Designing a small binder for an I42 family protease inhibitor

The binder covers a surface of strands, loops and a short helix on a protease inhibitor I42 family protein from Cyclobacteriaceae. It is a 72-residue minibinder that meets this target mainly through its own strands. All structures and outcomes here are computer predictions, and none has been measured.

Target sequence: MKTPMENRILEINENWHGQTVTLNKGDYLNIKLIENPSTGFSWEISEMDDTQFKVTEDTVSNQMKGEFGASIEKVIQLKALKSGISSLEIIYKRPWEKGSQENKIFIELVVQ

Starting binder: DDDYFDDVDEFYTSDDDKYYTKEEIFDKFKDNYYYAYYGKYTSKDGDEYVHIVVIYENKNGNYSFRVYGVEI

Backbone model:
């Protein structure tokens, strides 16, 4: 019997706003987000319990490797470290421009 | 393309809430740099901004990017 806490990789996207993701300790969560980096906007985590999760990857899709003038898929990967319930907030904005927020995603994260 | 960027002293990024010179930005990525976008735009309030998007290879062989910008 496999250990229940290994090798699960769950995936969510922008359409999961307002929803709950339930994970086991040791699971990974891939958050797939659409962005156009050439505009200076980027998805940034604005709220996360870093005792419960850590960011293990923050990458763009391999399919977009040679072209960054158009929309691409960004993947933020979190690893679940500790049981509990917390909020995840990710904001699409330009960091240098106050009031630049164009979009925001809220997810409730439950680690069992 | 670089004309406005040669006159700009420093660019902001949120990852450590600091300003960096263009030299400092590219020195940070000197070993894993892949490409950079340079941009200029006007906000809805009429303010002008420039930005640099640096695309780099992380240690896993995937790409990532960092954005830097400033009002001009």
């Amino acid at each position: 019997m496999k250990t229940p806490m290994e090798n699960r990789i769950l995936e969510i996207n922008e359409n999961w706003h307002g929803q709950t993701v339930t994970l086991n300790k040791g699971d990974y969560l891939n958050i797939k987000l659409i962005e156009n980096p050439s505009t200076g906007f980027s998805w940034e985590i604005s709220e996360m319990d870093d005792t419960q999760f850590k960011v293990t990857e923050d990458t763009v899709s391999n399919q977009m490797k040679g072209e960054f003038g158009a929309s691409i898929e960004k993947v933020i990967q979190l690893k679940a470290l500790k049981s509990g319930i917390s909020s995840l907030e990710i904001i699409y904005k330009r960091p240098w421009e106050k009031g630049s927020q164009e979009n925001k995603i809220f997810i409730e994260l439950v680690v069992q | 393309d670089d004309d406005y960027f040669d006159d700009v002293d420093e660019f902001y990024t949120s990852d450590d809430d600091k300003y960096y010179t263009k030299e400092e930005i590219f020195d940070k990525f000197k070993d894993n740099y892949y490409y950079a976008y340079y941009g200029k735009y006007t906000s809805k309030d009429g303010d002008e901004y420039v930005h640099i998007v640096v695309i780099y290879e992380n240690k896993n062989g995937n790409y990532s990017f960092r954005v830097y910008g400033v009002e001009i």

Each variant is compared with the parent sequence, meaning the best design up to that point. Mutations are always in the binder.

What does Y37H do to a strand tyrosine that rests against the target's Ser38 and Phe68? Predicted affinity is about the same, and the parent sequence stays. Histidine reaches both residues, so a smaller ring seems adequate.

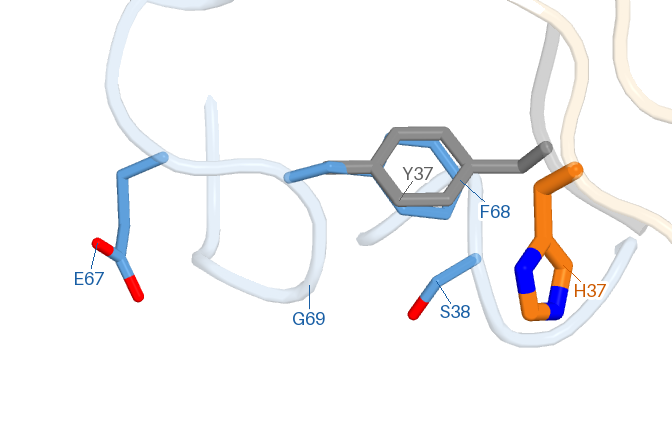
Y37H beside the target's Ser38 and Phe68, with the old side chain gray, the new one orange and target residues blue. Here and below, any dashes link polar atoms that lie close in one sampled model; the discussion ignores those that don't recur across predictions.

How does Y37E fare, replacing that same ring with an acid? It too ranks about level and is not kept. Glutamate retains the contact with the target's Ser38 but loses Phe68, suggesting that the ring contributes little in this design.

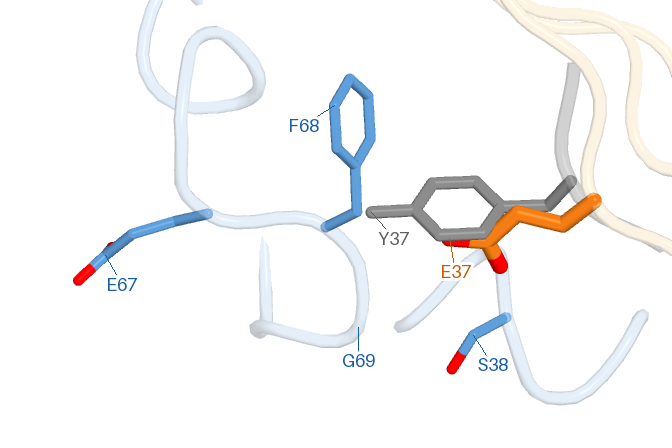
Y37E near the target's Ser38, Glu67 and Phe68.

What happens when Y49F and V67P come together? The binder's Tyr49 lies against the target's Trp96 and Glu97, and its Val67 against Gly40, Pro95 and Trp96. The variant outperforms in silico and becomes the parent sequence. Phenylalanine keeps the tyrosine's partners, while proline keeps Pro95 and Trp96 but leaves Gly40. Nonpolar rings may suit this patch, though neither mutation can be credited alone.

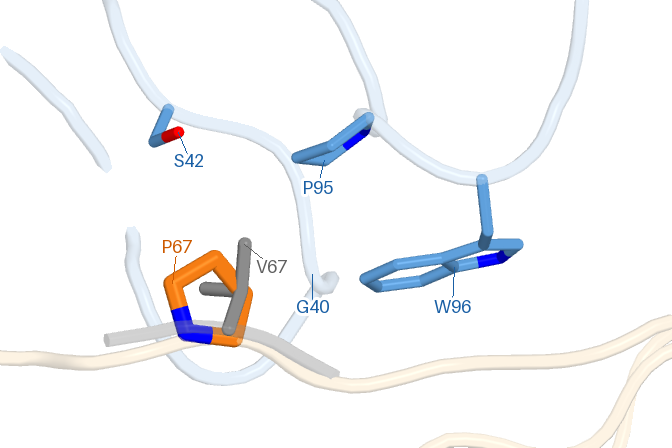
V67P with the target's Gly40, Pro95 and Trp96.

How do Y41R and F65Y affect the interface? The binder's Tyr41 leans on the target's Arg94 and hydrogen-bonds to Trp96 and Glu97, while its Phe65 meets Pro37, Val60 and Ile72. The modelled interaction gets weaker, and the pair is dropped. Arginine trades the tyrosine's contacts for a hydrogen bond to the target's Ser38 backbone. The new Tyr65 bonds to the target's Glu35 and gains Ser42 but loses Ile72. Losing Tyr41's network is a plausible cause, although either mutation could be responsible.

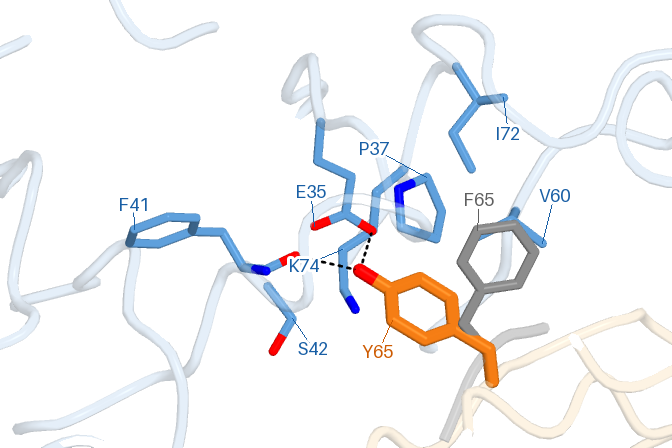
F65Y among the target's Glu35, Pro37, Ser42, Val60 and Ile72.

What comes of G69F, at a strand glycine that only grazes the target's Trp96? Predicted affinity is far lower, so the parent sequence stands. The model finds no reliable placement for the binder. There may be little room for a side chain here.

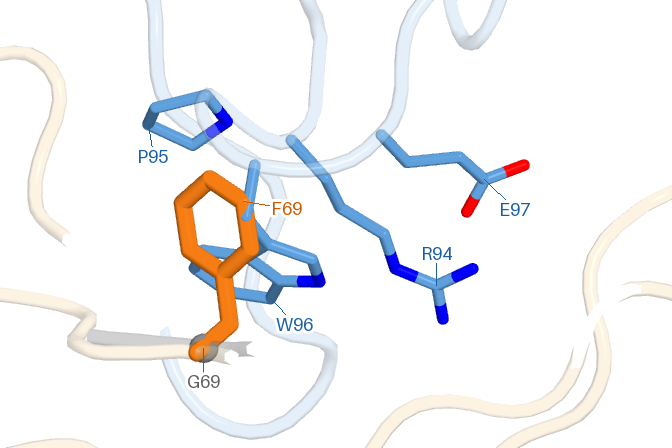
G69F laid onto the earlier design's pose, near the target's Pro95 and Trp96.

What is the effect of N62P, where the binder's asparagine sits against the target's Thr59? This variant ranks far worse and is discarded. Its binding position is uncertain. Proline removes both the polar side chain and the backbone NH, which may disturb the strand where the neighboring Tyr63 pairs with the target's Val60.

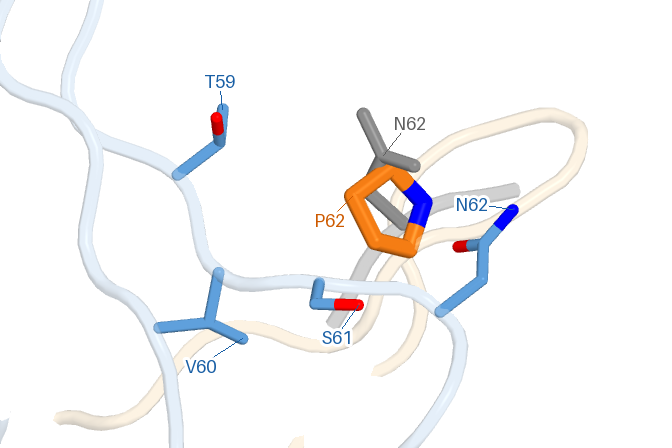
N62P overlaid on the earlier pose, beside the target's Thr59 and Val60.

And Y68D, at a strand tyrosine that just brushes the target's Trp96? It is expected to be a much weaker binder and is set aside. No dependable complex emerges. So light a contact hardly explains the result, but aspartate favors strands poorly and might unsettle the binder's own sheet.

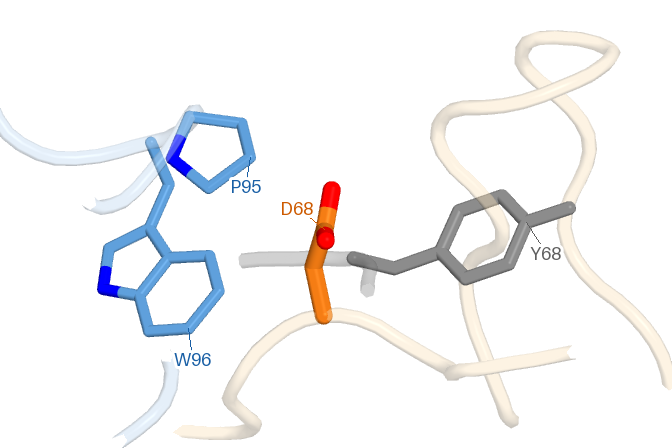
Y68D near the target's Pro95 and Trp96.

What does V53S do to a strand valine lying against the target's Pro37? Predicted affinity is higher, and the mutation joins the parent sequence. Serine only skims the target's Pro37 and Gly40, but the binder's Tyr37 now reaches Pro37, and its His51 gains contact with Ser38 and Gly40. The smaller side chain may let these neighbors settle closer to the target's helix.

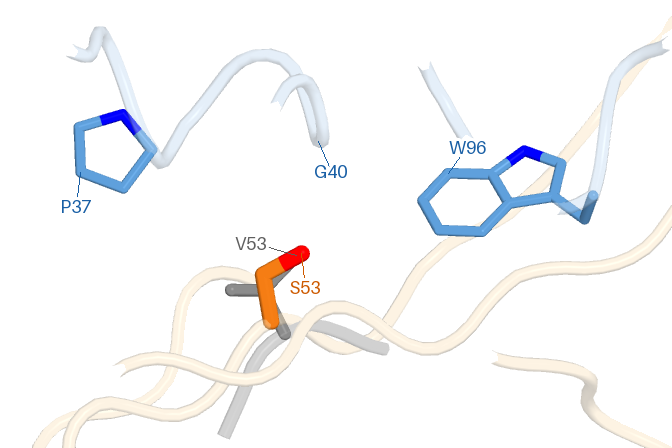
V53S with the target's Pro37, Gly40 and Trp96.

How does H51Y perform? The binder's histidine hydrogen-bonds to the target's Ser38 backbone and nestles among Ser38, Thr39, Gly40 and Trp96. The variant underperforms in silico and is not kept. Tyrosine preserves these contacts, but the binder's Ile55 and Tyr63 lose the target's Phe68, and its Tyr37 loses a hydrogen bond to the target's Gly69 backbone. Despite some gains elsewhere, the larger ring may nudge the binder away from that loop.

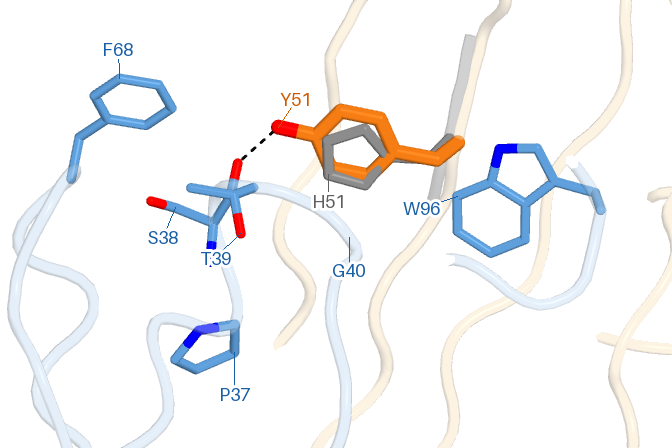
H51Y among the target's Ser38, Thr39, Gly40 and Trp96.

What follows from I55N, at a strand isoleucine touching the target's Phe68? The modelled interaction gets much weaker, leaving the parent sequence in place. The binder cannot be positioned with any certainty. A polar amide is probably a poor substitute for hydrocarbon beside a phenyl ring.

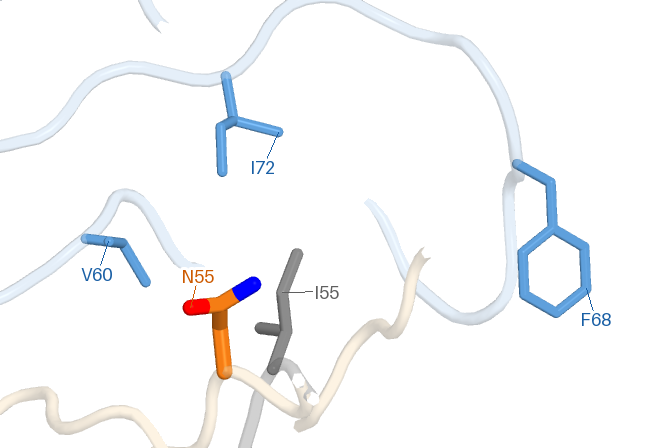
I55N near the target's Val60, Phe68 and Ile72.

What about T13H with S64A? The binder's Thr13 lightly touches the target's Pro95, and its Ser64 hydrogen-bonds to the Asp58 backbone. The pair ranks far worse and is dropped. Histidine finds no lasting partner, alanine only grazes the target from Asp58 to Val60, and contacts with the target's Phe68 and Gly69 are lost elsewhere. The missing serine hydroxyl may be the cause, but the two effects cannot be separated.

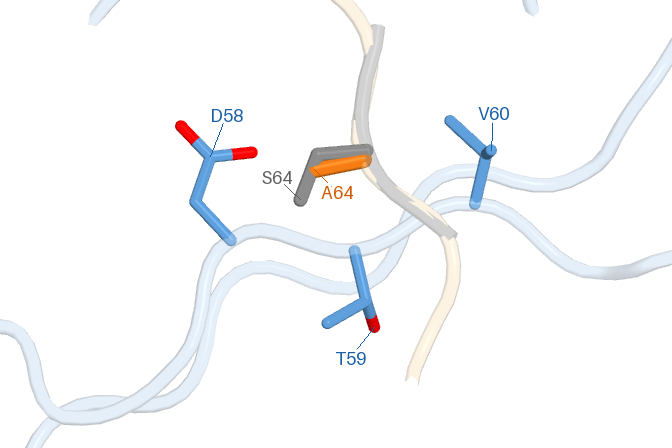
S64A beside the target's Asp58, Thr59 and Val60.

How do S14F and G69E fare together? The binder's loop residue Ser14 is in faint contact with the target's Glu44 and Pro95, as its Gly69 is with Trp96. Predicted affinity falls steeply, and neither mutation is carried forward. The model settles on no trustworthy arrangement. Both replacements of Gly69 fit the idea of limited room there, though the bulky Phe14 could also be at fault.

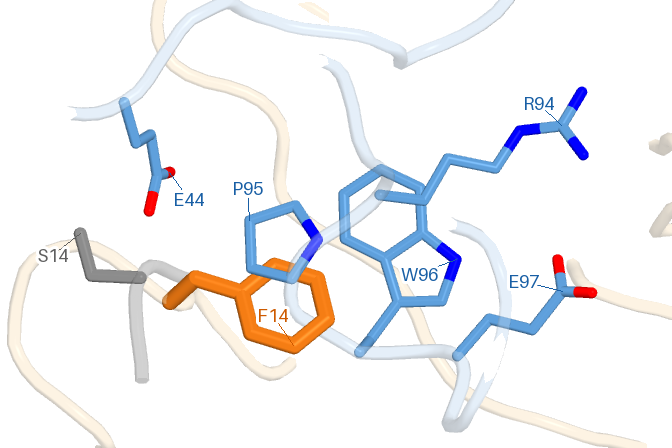
S14F laid onto the earlier pose, near the target's Glu44 and Pro95.

What does D2Y do, in a loop with no regular contact with the target? The variant is expected to be a stronger binder and becomes the parent sequence. Tyrosine makes no lasting contact either, while the binder's His51 loses the target's Thr39 and its Pro67 loses Pro95. The contacts do not explain this gain.

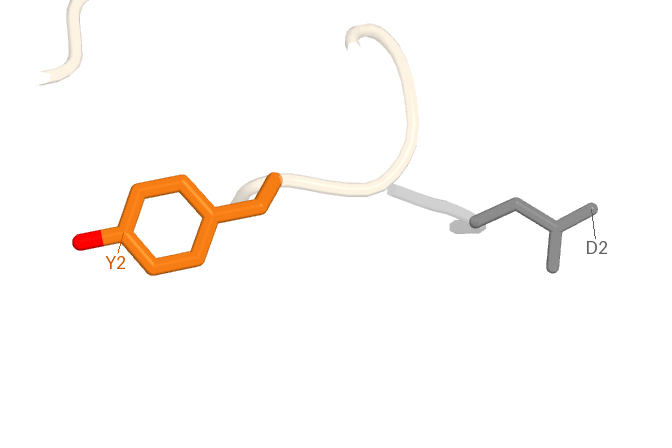
D2Y with the old binder laid onto the new pose, and no target residue close enough to draw.

What happens with N58D, at a strand asparagine that brushes the target's Glu57 and Thr59? It underperforms badly in silico and is discarded. Aspartate retains only a faint touch on Thr59, and the binder's Asn60 loses its hydrogen bond to Glu57. Repulsion between the new acid and that glutamate is a likely reason.

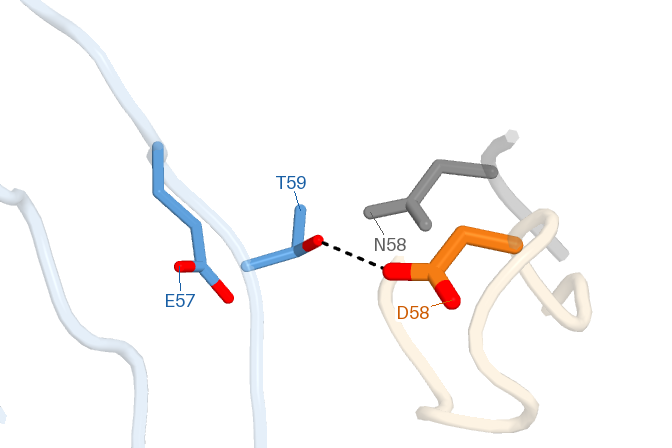
N58D beside the target's Glu57 and Thr59.

How does F65I fare, replacing the ring that meets the target's Pro37, Val60 and Ile72? The modelled interaction gets stronger, and the parent sequence takes up the mutation. Isoleucine keeps Pro37 and Val60 while giving up Ile72. The binder's His51 regains the target's Thr39, and its Asp15 no longer lies close to the like-charged Glu44. A compact, strand-favoring hydrophobic side chain may seat better here.

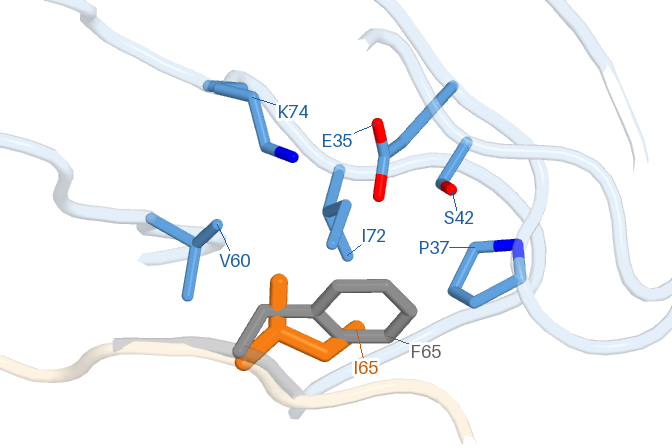
F65I among the target's Pro37, Val60 and Ile72.

What is the effect of Y12H, at a strand tyrosine resting on the target's Pro95 and Trp96? Predicted affinity is lower, so tyrosine stays. Histidine loses Pro95 and only skims Trp96. These two rings seem to need a broader aromatic partner.

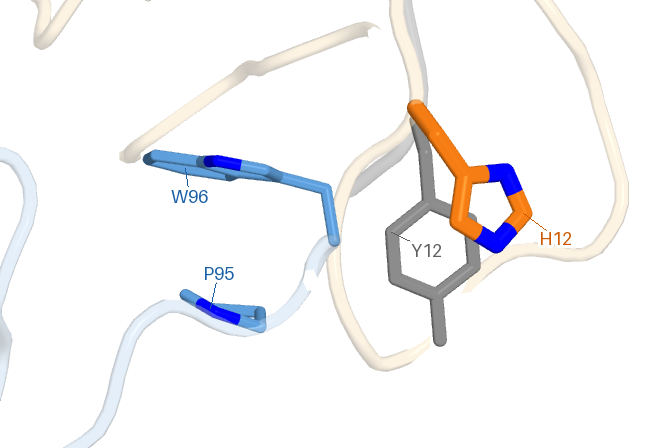
Y12H near the target's Pro95 and Trp96.

And N62L, which again replaces the asparagine beside the target's Thr59? It ranks far worse and is not kept. Leucine still meets Thr59, but the binder's Tyr37, Ile55 and Tyr63 lose contacts with the target's Gly69, Val60 and Phe68, respectively. Taken with the proline result, this suggests that asparagine helps shape this end of the binder's strand.

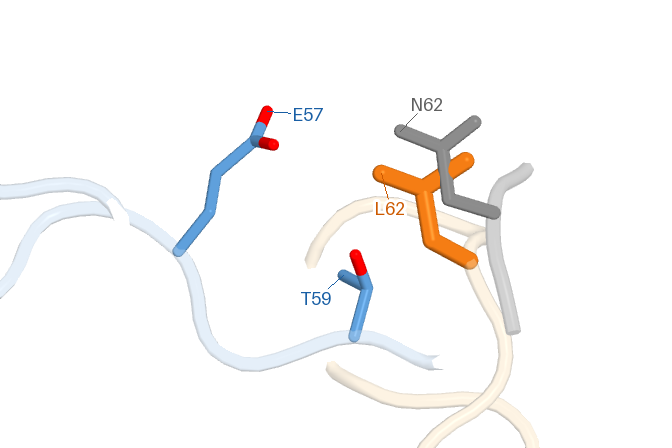
N62L with the target's Glu57 and Thr59.

What do Y12R and Y38F do together? The binder's Tyr12 lies on the target's Pro95 and Trp96, and its Tyr38 grazes the target's Ser38. The variant is expected to be a far weaker binder and is dropped. The binder shifts on the target, leaving arginine in faint contact with the target's Ile45 and phenylalanine without a regular partner. Loss of the Tyr12 ring would agree with Y12H, but Y38F may contribute.

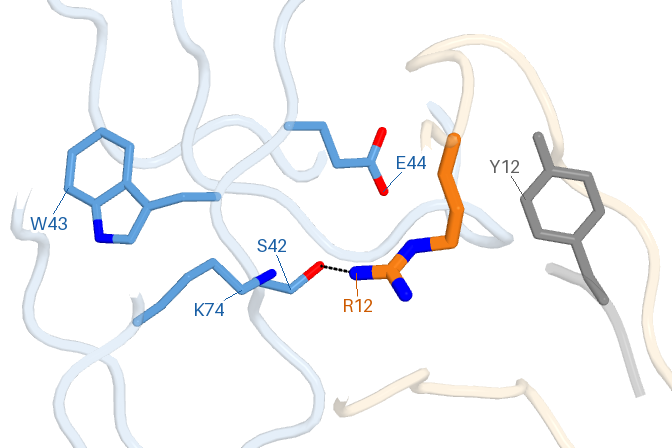
Y12R with the old binder laid onto the new pose, near the target's Ser42, Trp43 and Glu44.

What does Y34F do to a strand tyrosine set against the target's Phe68? Predicted affinity is essentially unchanged, and the parent sequence stays. Phenylalanine keeps the contact, so the hydroxyl appears dispensable.

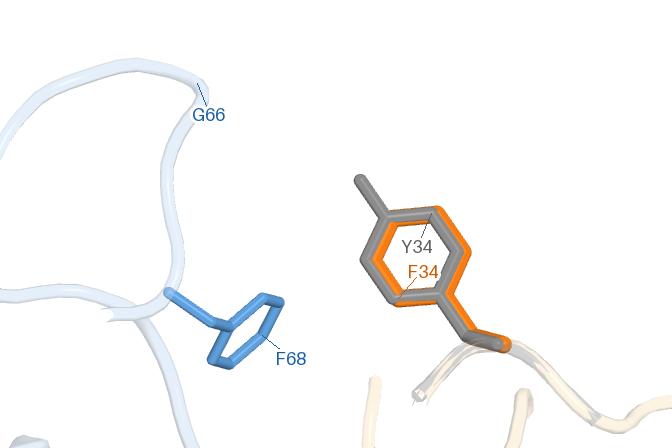
Y34F beside the target's Gly66 and Phe68.

The best design overall carries D2Y, Y49F, V53S, F65I and V67P. It ranks far better than the starting binder, and its interface is predicted with confidence.

Final binder: DYDYFDDVDEFYTSDDDKYYTKEEIFDKFKDNYYYAYYGKYTSKDGDEFVHISVIYENKNGNYSIRPYGVEI

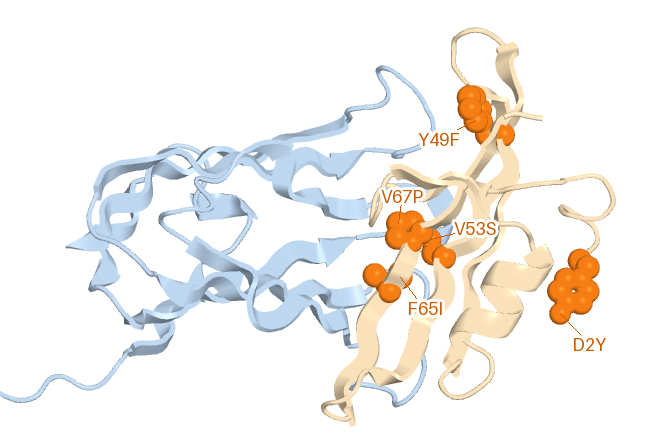
The final complex, with the target pale blue, the binder pale orange and side chains that differ from the start as orange spheres.

The predictions favor covering the target's Pro95 and Trp96 with rings. Tyr12 has the clearest support on the binder, while Phe49, Pro67 and the hydrogen-bonding Tyr41 are supported only by paired mutations. At the target's short helix, they favor serine over valine at binder position 53 and histidine over tyrosine at 51. The target's Pro37, Val60 and Phe68 suit hydrophobic partners, notably the binder's Ile55 and Ile65. Binder position 34 accepts either tyrosine or phenylalanine, and position 37 tolerates varied side chains, at least in the starting design.

Along the target's strand from Glu57 to Val60, the predictions favor keeping the binder's neutral polar Asn58, Asn60, Asn62 and Ser64, together with the backbone pairing of Tyr63. They disfavor an acid next to the target's Glu57, a polar amide at binder position 55, and proline or leucine at 62. They also favor leaving the binder's Tyr68 and Gly69 in place, even though both touch the target only lightly.